# Design review: minibinder against the Lentzea DUF4258 domain-containing protein

The target is a DUF4258 domain-containing protein from Lentzea.

Target sequence: MDHLHRIEYRRRKPSGALDLELVEEVVDHGWYIRKGEEWRRHYTLECAHDFLSRTETKAGTFAVSVWRDGVRVCTVAMEWSPTKG

Starting binder, 93 residues: GPPPKLTDEEIEEIAEKIVKAVEKILGDLVKSPELKEELAEAAREALKGRSRSEEDRIHVRRVVRAFLVFALGPEALTNAKRKQIDEAIDAIL

In silico complex, binder last:
């Protein structure tokens, strides 16, 4: 069964504030929940690495939240650094 | 029209290529026959019902990378390795 994921990328500002910077919407075909919470965290982080790379996002600290059919099911923190081409 | 879905034969062929590319990129970390078979299975499952579209390529990249981190730990993939894996999968698909 297909589920709509909204992935929200919030940058941590020097003030400590979390500002919504990017949103990605994807369809999940069941992969997200198959292997439990540890899998969800790893999958979310790999989604983030892929999206932040493809959008050429500047380095920073992000809170990444996944909303599945309107319900927040995961939030992870990450440090993002682009790979120089 | 939308791109055609991958056939079972194409899925097997692509999964084998993905395993070989990941082995070349990660070296000894993926030499285990058991791990290679698990990676092949993850790749085949990720490809099921998919096409060669950009959206489906992004999905396959994310599943393959998440599997590798899950199986080998988060230090297994640097950002440079992520880029190499993505480029290889994009070339295969």
């Amino acid at each position: 069964m297909d589920h709509l994921h909204r992935i929200e990328y919030r940058r941590r500002k020097p003030s400590g504030a979390l500002d919504l910077e990017l949103v990605e919407e994807v369809v999940d075909h069941g992969w997200y929940i198959r292997k439990g919470e540890e899998w969800r965290r790893h999958y979310t982080l790999e989604c983030a690495h892929d999206f932040l790379s493809r959008t050429e996002t500047k380095a920073g600290t992000f809170a990444v939240s996944v909303w599945r059919d309107g319900v927040r099911v995961c939030t992870v923190a990450m440090e993002w650094s682009p790979t120089k081409g | 029209g939308p791109p055609p879905k991958l056939t079972d034969e194409e899925i097997e062929e692509i999964a084998e290529k993905i395993v070989k590319a990941v082995e070349k990129i990660l070296g000894d970390l993926v030499k285990s026959p058991e791990l290679k078979e698990e990676l092949a299975e993850a790749a085949r499952e990720a490809l099921k019902g998919r096409s060669r579209s950009e959206e489906d390529r992004i999905h396959v990249r994310r599943v393959v990378r998440a599997f590798l981190v899950f199986a080998l730990g988060p230090e297994a993939l640097t950002n440079a390795k992520r880029k190499q894996i993505d480029e290889a999968i994009d070339a295969i698909l």

Everything below about structure and binding was computed by a model; none of it was measured.

1. The first mutant carried four swaps: p.Ala42Arg, p.Arg62Ala, p.Arg65Tyr and p.Leu77Tyr. In the parent, helix 3 supplied the main contacts: binder Arg62 formed salt bridges with target Glu24 and Asp50, and binder Arg65 paired with target Glu46. Ala42 and Leu77 only grazed the target. The predicted consequence for binding was a large loss, and the parent stayed. The model gave no pose it trusted, so no new contacts can be read. Removing two positive charges that faced acidic residues probably hurt, but the four swaps cannot be separated.

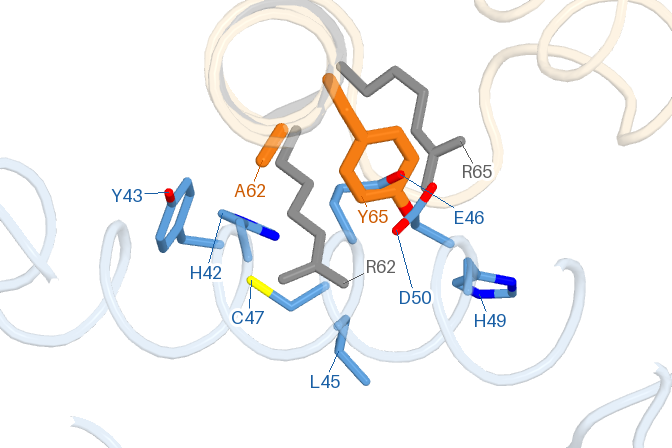
Close-up of p.Arg62Ala and p.Arg65Tyr laid onto the earlier design's pose, with old side chains gray, new ones orange, and target His42, Tyr43, Leu45, Glu46, Cys47, His49 and Asp50 blue. Here and below, any dashes link polar atoms that lie close in one sampled model; the description keeps to bonds found in a majority of the models.

2. Three arginines became lysines: p.Arg50Lys, p.Arg62Lys and p.Arg82Lys. Binder Arg50, in a loop, hydrogen-bonded to target His29. Arg62 held target Glu24 and Asp50, and Arg82, on helix 4, held target Glu46 and packed against His49. Following these swaps, the binder was predicted to bind the target far more weakly, so the parent was kept. The interface could not be placed with confidence. Positive charge was retained at all three sites, so charge alone was apparently not enough; arginine's larger, flatter head group may matter at one or more of them.

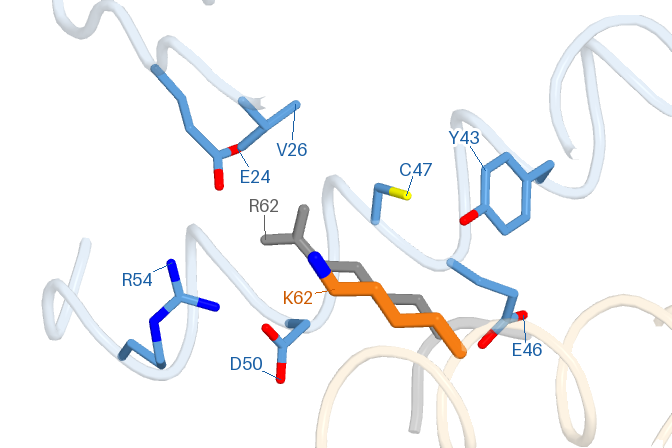
Close-up of p.Arg62Lys with target Glu24, Val26, Tyr43, Glu46, Cys47, Asp50 and Arg54.

3. This mutant had a single swap, p.Arg62Glu, in the middle of helix 3. The parent's Arg62 bridged target Glu24 and Asp50 and packed on Tyr43, Cys47 and Asp50, though it also sat near the like-charged target Arg54. By prediction, the result was a much looser binder of the target than the parent, which was retained. No reliable pose emerged. With only one swap, the loss belongs to it: the likely reason is that a negative side chain now faced two acidic target residues.

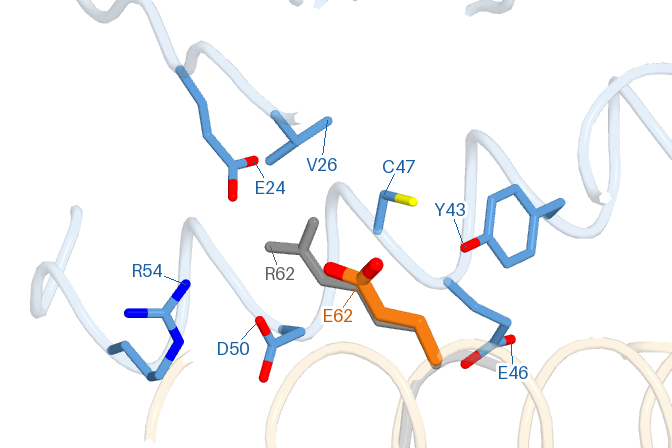
Close-up of p.Arg62Glu laid onto the earlier design's pose, with target Glu24, Val26, Tyr43, Glu46, Cys47, Asp50 and Arg54.

4. Four helix 3 swaps came together: p.Ile58Val, p.Arg61Leu, p.Ala66Tyr and p.Phe70Asn. Binder Ile58 lightly touched target Asp50 and Arg54, and Arg61 formed a salt bridge with Asp50. Ala66 packed on target Trp39, Tyr43 and Glu46, and Phe70 on Glu38, Trp39 and His42. The mutant was expected to bind the target far less avidly than the parent, and was dropped. Its binding mode was left unresolved. Trading aromatic Phe70 for a small polar residue beside target Trp39 is one plausible cause among several.

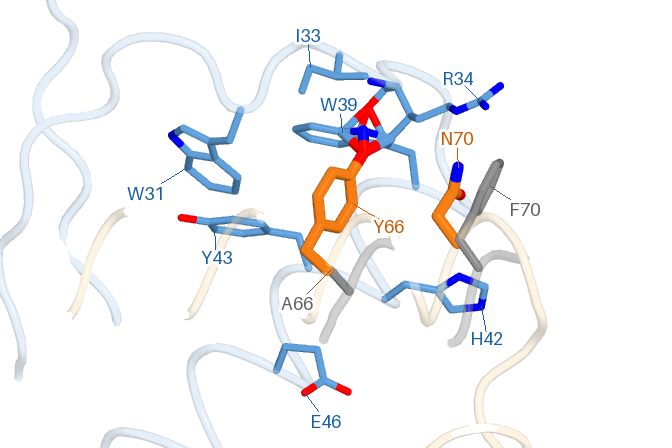
Close-up of p.Ala66Tyr and p.Phe70Asn with target Trp31, Ile33, Arg34, Trp39, His42, Tyr43 and Glu46.

5. The swaps were p.Arg50Ile, p.Arg61Asn, p.Arg65Gln and p.Val69Leu. In the parent, binder Arg50 hydrogen-bonded to target His29, Arg61 paired with Asp50, Arg65 bridged Glu46 and bonded to its backbone, and Val69 packed on His42. Predicted binding worsened, though less drastically than in the mutants above, and the parent stood. Ile50 and Asn61 now made only slight contact. Gln65 still packed on Glu46 but had lost its salt bridge and hydrogen bond, while Leu69 still packed on His42. Lost charge pairing probably contributed.

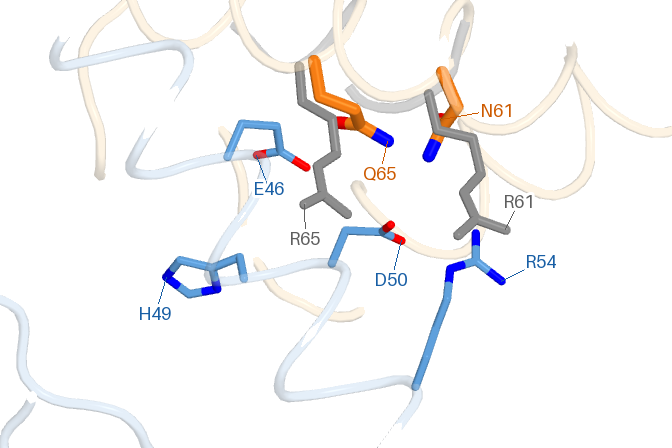
Close-up of p.Arg65Gln and p.Arg61Asn with target Glu46, His49, Asp50 and Arg54.

6. One swap was made, p.Val69Tyr, on helix 3. The parent's valine packed against target His42. Following it, the binder was predicted to bind the target more weakly, and the parent was carried forward. Tyr69 still packed on His42, so the contacts do not explain the loss. Tyrosine is much larger than valine, and this spot may simply suit a compact side chain better.

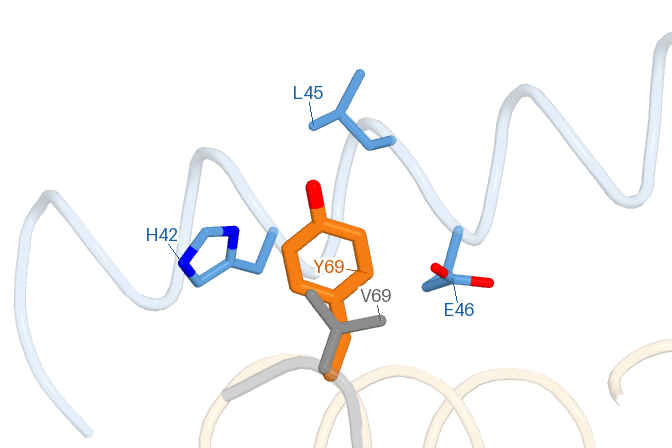
Close-up of p.Val69Tyr with target His42, Leu45 and Glu46.

7. Four swaps were combined: p.His59Met, p.Arg62Ser, p.Ala80Ser and p.Arg82Asn. Binder His59 packed on target Trp31, and Ala80 brushed Thr83. Arg62 paired with target Glu24 and Asp50, and Arg82 with Glu46. The model rated the result a far looser binder of the target than the parent, which remained in place. It offered no dependable pose. Two charged arginines had given way to short, neutral side chains opposite acidic residues, which likely cost binding, though the shares are unknown.

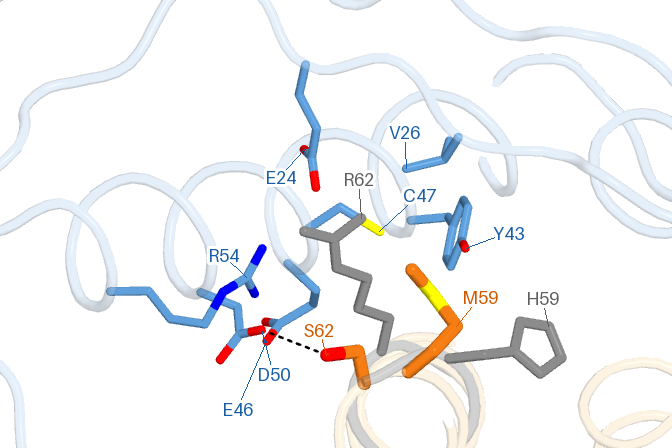
Close-up of p.Arg62Ser and p.His59Met with target Glu24, Val26, Tyr43, Glu46, Cys47, Asp50 and Arg54.

8. The swaps were p.Ile58Val, p.Arg61Lys, p.Arg65Gln and p.Leu77Tyr. The parent's Ile58 grazed target Asp50 and Arg54, Arg61 bridged Asp50, Arg65 bridged Glu46, and Leu77, in a loop, just reached Glu46. The mutant was expected to bind the target less avidly than the parent, so it was set aside. Val58 packed on target Arg54, but Lys61 and Tyr77 held no steady contact and Gln65 kept only its packing on Glu46. Elsewhere, binder Arg62 stopped packing on Tyr43 and Arg82 on His49. The lost salt bridges are the likeliest reason.

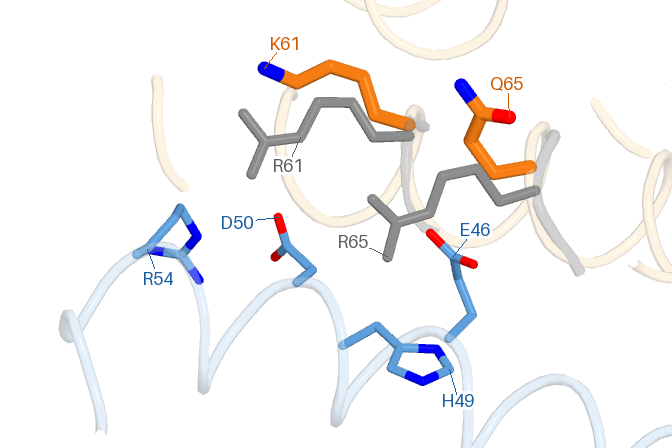
Close-up of p.Arg65Gln and p.Arg61Lys with target Glu46, His49, Asp50 and Arg54.

9. Here the swaps were p.Ala46Gly, p.Ile58Val, p.Arg61Leu and p.Leu77Phe. Binder Ala46, on helix 2, touched target Trp31 lightly; Ile58 and Leu77 were also marginal, while Arg61 made a salt bridge with target Asp50. The predicted consequence was worse binding, and the parent stayed. Val58 touched as lightly as before, and the other three new residues had no steady contact. Binder Glu41 gained a salt bridge with target Arg34, but Arg65 lost its hydrogen bond to the Glu46 backbone. Uncharged Leu61 could not replace the pairing with Asp50, a probable part of the loss.

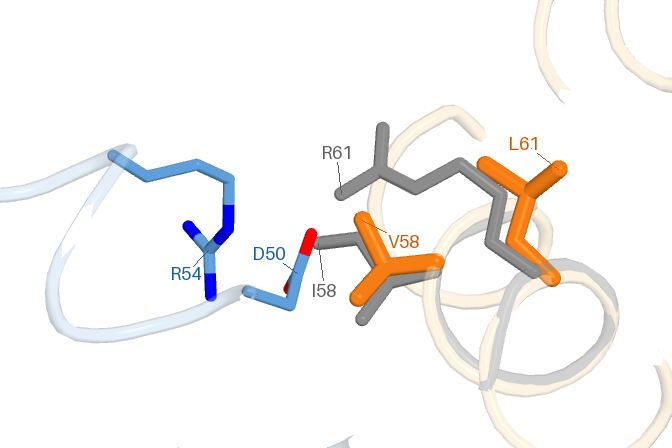
Close-up of p.Ile58Val and p.Arg61Leu with target Asp50 and Arg54.

10. This mutant combined p.Ala42Leu, p.Ile58Tyr, p.Ala66Tyr and p.Asn79His. Ala42 barely met target Trp31, Ile58 grazed Asp50 and Arg54, and Asn79, on helix 4, lightly touched His49, Ser81 and Thr83. Ala66 was the one that packed firmly, on target Trp39, Tyr43 and Glu46. Following these swaps, the binder was predicted to bind the target much more weakly, and the parent was retained. No trustworthy pose was returned. All four side chains grew, so crowding is possible, but nothing shows where.

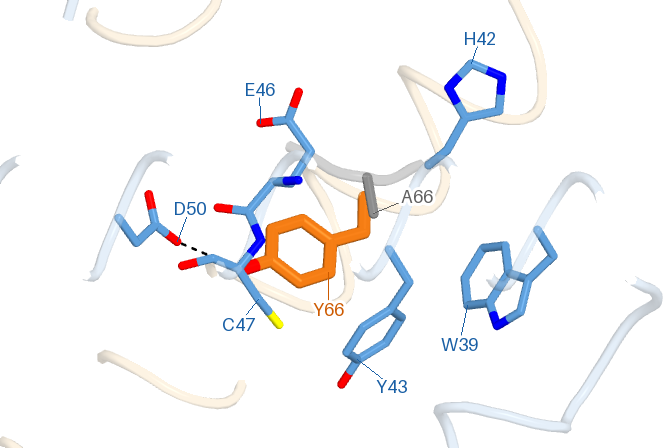
Close-up of p.Ala66Tyr with target Trp39, His42, Tyr43, Glu46, Cys47 and Asp50.

11. A single swap, p.Glu54Phe, was made on helix 3. The parent's glutamate had no steady contact with the target. The resulting mutant was, by prediction, a tighter binder of the target than the parent, and it became the new parent. Phe54 packed on target Arg54, while binder Arg65 lost its hydrogen bond to the Glu46 backbone. The gain can be credited to this swap, probably because the aromatic ring covers part of the arginine side chain.

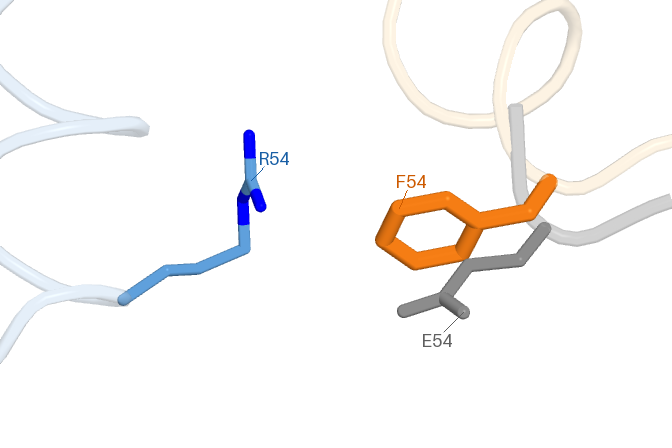
Close-up of p.Glu54Phe with target Arg54.

12. The swaps were p.Arg50Ala, p.Val63Tyr, p.Ala66Asn and p.Asn79His. Binder Arg50 lightly touched target Val27 and His29; Val63 packed on Trp31 and Tyr43; Ala66 packed on Trp39, His42 and Tyr43; and Asn79 hydrogen-bonded to the Ser81 backbone. The mutant was expected to bind the target far less avidly than the parent, which was kept. Yet Tyr63 reached more of the target, adding Arg34 and Trp39, and Asn66 hydrogen-bonded to the backbone of Trp39 and Tyr43. His79 kept its packing on Thr83 but not the hydrogen bond. The contacts do not account for so large a drop.

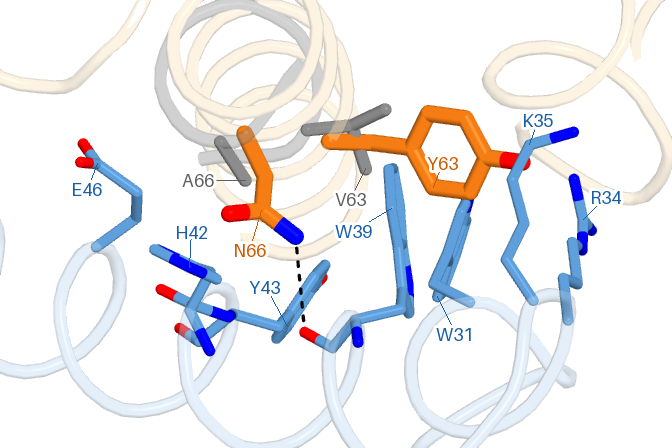
Close-up of p.Ala66Asn and p.Val63Tyr with target Trp31, Arg34, Lys35, Trp39, His42, Tyr43 and Glu46.

13. Three swaps came together: p.Glu37Lys, p.Ala66Leu and p.Phe70Trp. Glu37, on helix 2, had no steady contact. Ala66 packed on target Trp39, His42 and Tyr43, and Phe70 on Glu38, Trp39 and His42. Binding was predicted to improve by a large margin, and this mutant became the parent. Leu66 packed on the same three residues, Trp70 on Lys35, Glu38 and Trp39, and Lys37 on nothing steady. Binder Val69 now also packed on target Glu46, and Pro74 on His42. More nonpolar surface against the target's aromatic residues is the likely reason, but the swaps were not tested apart.

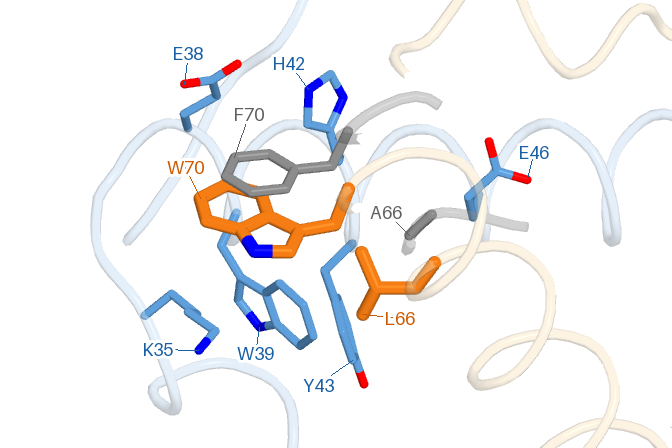
Close-up of p.Ala66Leu and p.Phe70Trp with target Lys35, Glu38, Trp39, His42, Tyr43 and Glu46.

14. The swaps were p.Ala42Phe, p.Glu45Tyr, p.Arg50Gln and p.Leu66Thr. Binder Glu45, on helix 2, packed on target Trp31 and bridged Arg34; Arg50 hydrogen-bonded to His29; Leu66 packed on Trp39, His42 and Tyr43; and Ala42 barely touched Trp31. Following the swaps, the binder was predicted to bind the target more weakly, and the parent stayed. Phe42 packed on Trp31, Lys35 and Trp39, and Thr66 kept Leu66's partners. Tyr45 lost the salt bridge, however, and Gln50 only grazed His29. Those lost polar contacts may have outweighed the added ring.

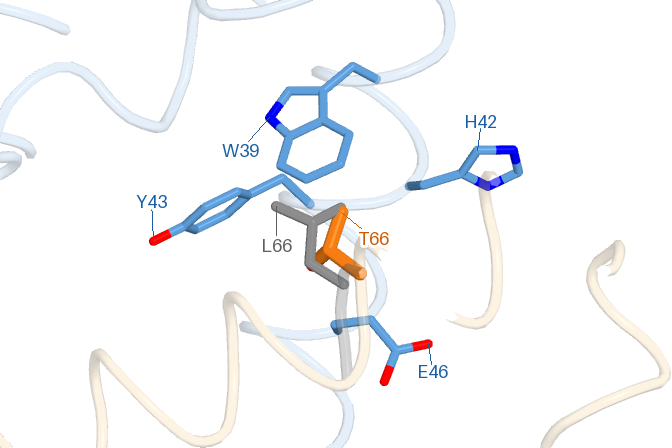
Close-up of p.Leu66Thr with target Trp39, His42, Tyr43 and Glu46.

15. This mutant carried p.Glu45Leu, p.Val63Leu, p.Val69Ser and p.Arg82Glu. The parent's Glu45 bridged target Arg34, Val63 packed on Trp31, Val69 packed on His42 and Glu46, and Arg82 bridged Glu46. It was predicted to be a far looser binder of the target than the parent, which was retained. Leu45 and Leu63 still packed on Trp31, and Ser69 hydrogen-bonded to His42. Glu82 now sat near the like-charged target Glu46, a probable source of repulsion. Contacts from binder Phe54 and Arg61 were also lost.

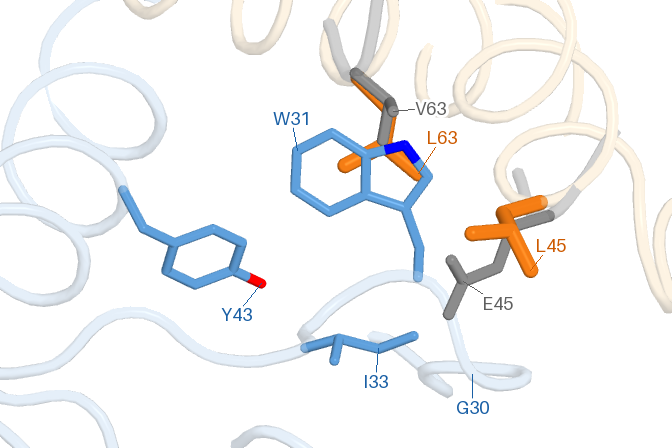
Close-up of p.Glu45Leu and p.Val63Leu, with the old binder laid onto the new pose, beside target Gly30, Trp31, Ile33 and Tyr43.

16. Only p.Val69Gln was made. The parent's valine, on helix 3, packed on target His42 and Glu46. The mutant was expected to bind the target far less avidly than the parent, so it went no further. The model could not settle on a pose. The drop belongs to this swap; a longer, polar side chain seems a poor substitute for compact, nonpolar valine here.

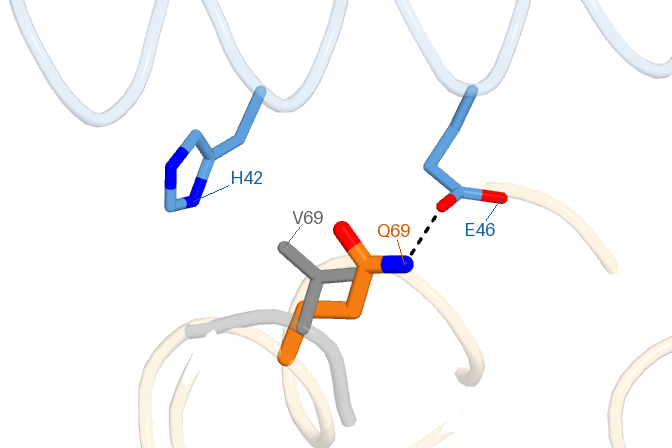
Close-up of p.Val69Gln with target His42 and Glu46.

17. The swaps were p.Glu55Ala, p.Asn79Phe, p.Lys81Ala and p.Asp86Asn. Glu55 and Lys81 had no steady contact. Asn79 hydrogen-bonded to target His49 and to the Ser81 backbone, and its own backbone bonded to Thr83. Asp86, on helix 4, lay near the like-charged target Asp50. Binding was predicted to improve, and the mutant became the parent. Phe79 packed on target Trp80, Pro82, Thr83, Lys84 and Gly85, and Asn86 hydrogen-bonded to Asp50. The broad new packing and the relief of like charges both plausibly helped, in unknown proportion.

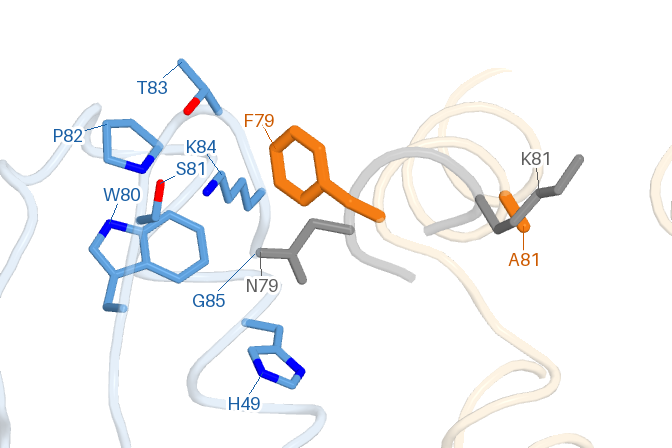
Close-up of p.Asn79Phe and p.Lys81Ala with target His49, Trp80, Ser81, Pro82, Thr83, Lys84 and Gly85.

18. Three swaps were combined: p.Ala46Val, p.Arg65Lys and p.Arg82Gln. Binder Ala46 barely touched target Trp31. Arg65 bridged target Glu46 and Asp50 and hydrogen-bonded to the Glu46 backbone, and Arg82 also bridged Glu46. Following these swaps, the binder was predicted to bind the target far more weakly, and the parent held its place. No pose was convincing. Weaker pairing with Glu46 is a reasonable suspect, since neutral Gln82 cannot form a salt bridge.

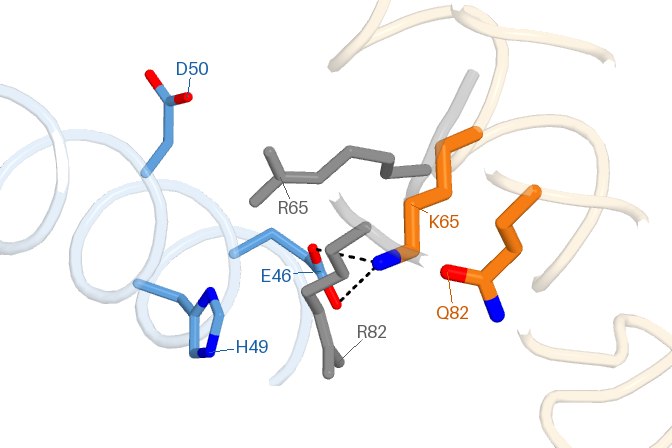
Close-up of p.Arg65Lys and p.Arg82Gln with target Glu46, His49 and Asp50.

19. The swaps were p.Ala46Arg, p.Arg50Glu and p.Arg61Leu. Ala46 grazed target Trp31, Arg50 hydrogen-bonded to His29, and Arg61 bridged Asp50. The resulting mutant was, by prediction, a much looser binder of the target than the parent, which was kept. Arg46 packed on His29, but Glu50 and Leu61 made only slight contact, and binder Phe54 no longer packed on target Arg54. Losing the salt bridge to Asp50 probably contributed.

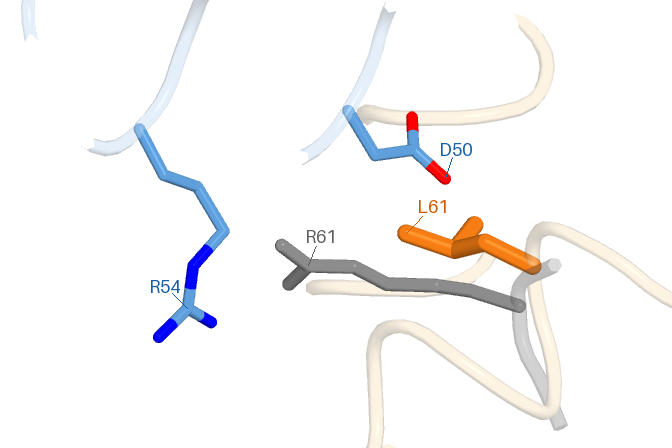
Close-up of p.Arg61Leu with target Asp50 and Arg54.

The best design overall was the mutant from paragraph 17, predicted to bind far better than the starting binder.

Final binder sequence: GPPPKLTDEEIEEIAEKIVKAVEKILGDLVKSPELKKELAEAAREALKGRSRSFADRIHVRRVVRLFLVWALGPEALTFAARKQINEAIDAIL

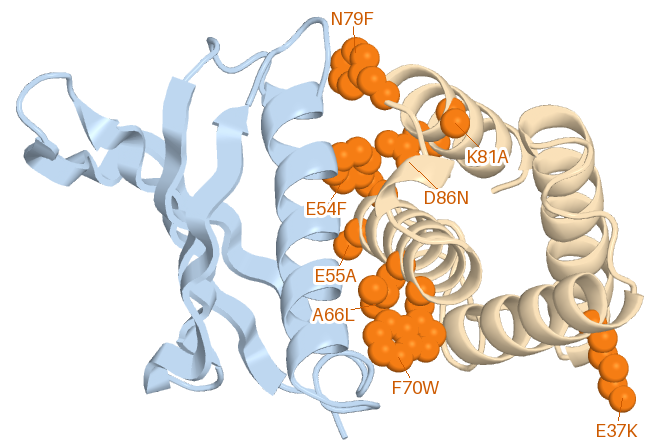
The whole final complex, with the target pale blue, the binder pale orange, and the side chains that differ from the start shown as orange spheres.

What this target wants from a binder, as far as the predictions go, is positive charge at one end of helix 3 and nonpolar bulk at the other. Target Glu24, Glu46 and Asp50 favor arginine at binder positions 61, 62, 65 and 82. The evidence is firmest at 62, where glutamate alone was ruinous. Elsewhere the replacements, lysine included, always lost in company, so their separate costs are unknown. Binder Arg50 beside target His29 and Glu45 beside target Arg34 also look worth keeping, with the same doubt.

Around target Trp39, His42 and Tyr43, the predictions favor leucine at 66 and tryptophan at 70, though these arrived together. Position 69 favors compact, nonpolar valine: tyrosine and glutamine each lost on their own. Phenylalanine at 54, against target Arg54, is the one gain tied to a single swap. Phenylalanine at 79, against the target's Trp80 to Gly85 stretch, and asparagine at 86, near Asp50, came as part of a winning group.

The predictions advise against acidic side chains facing Glu24, Glu46 or Asp50, and against polar replacements at 69. They also caution against judging a swap by its contacts alone, since several mutants kept or gained packing and still lost.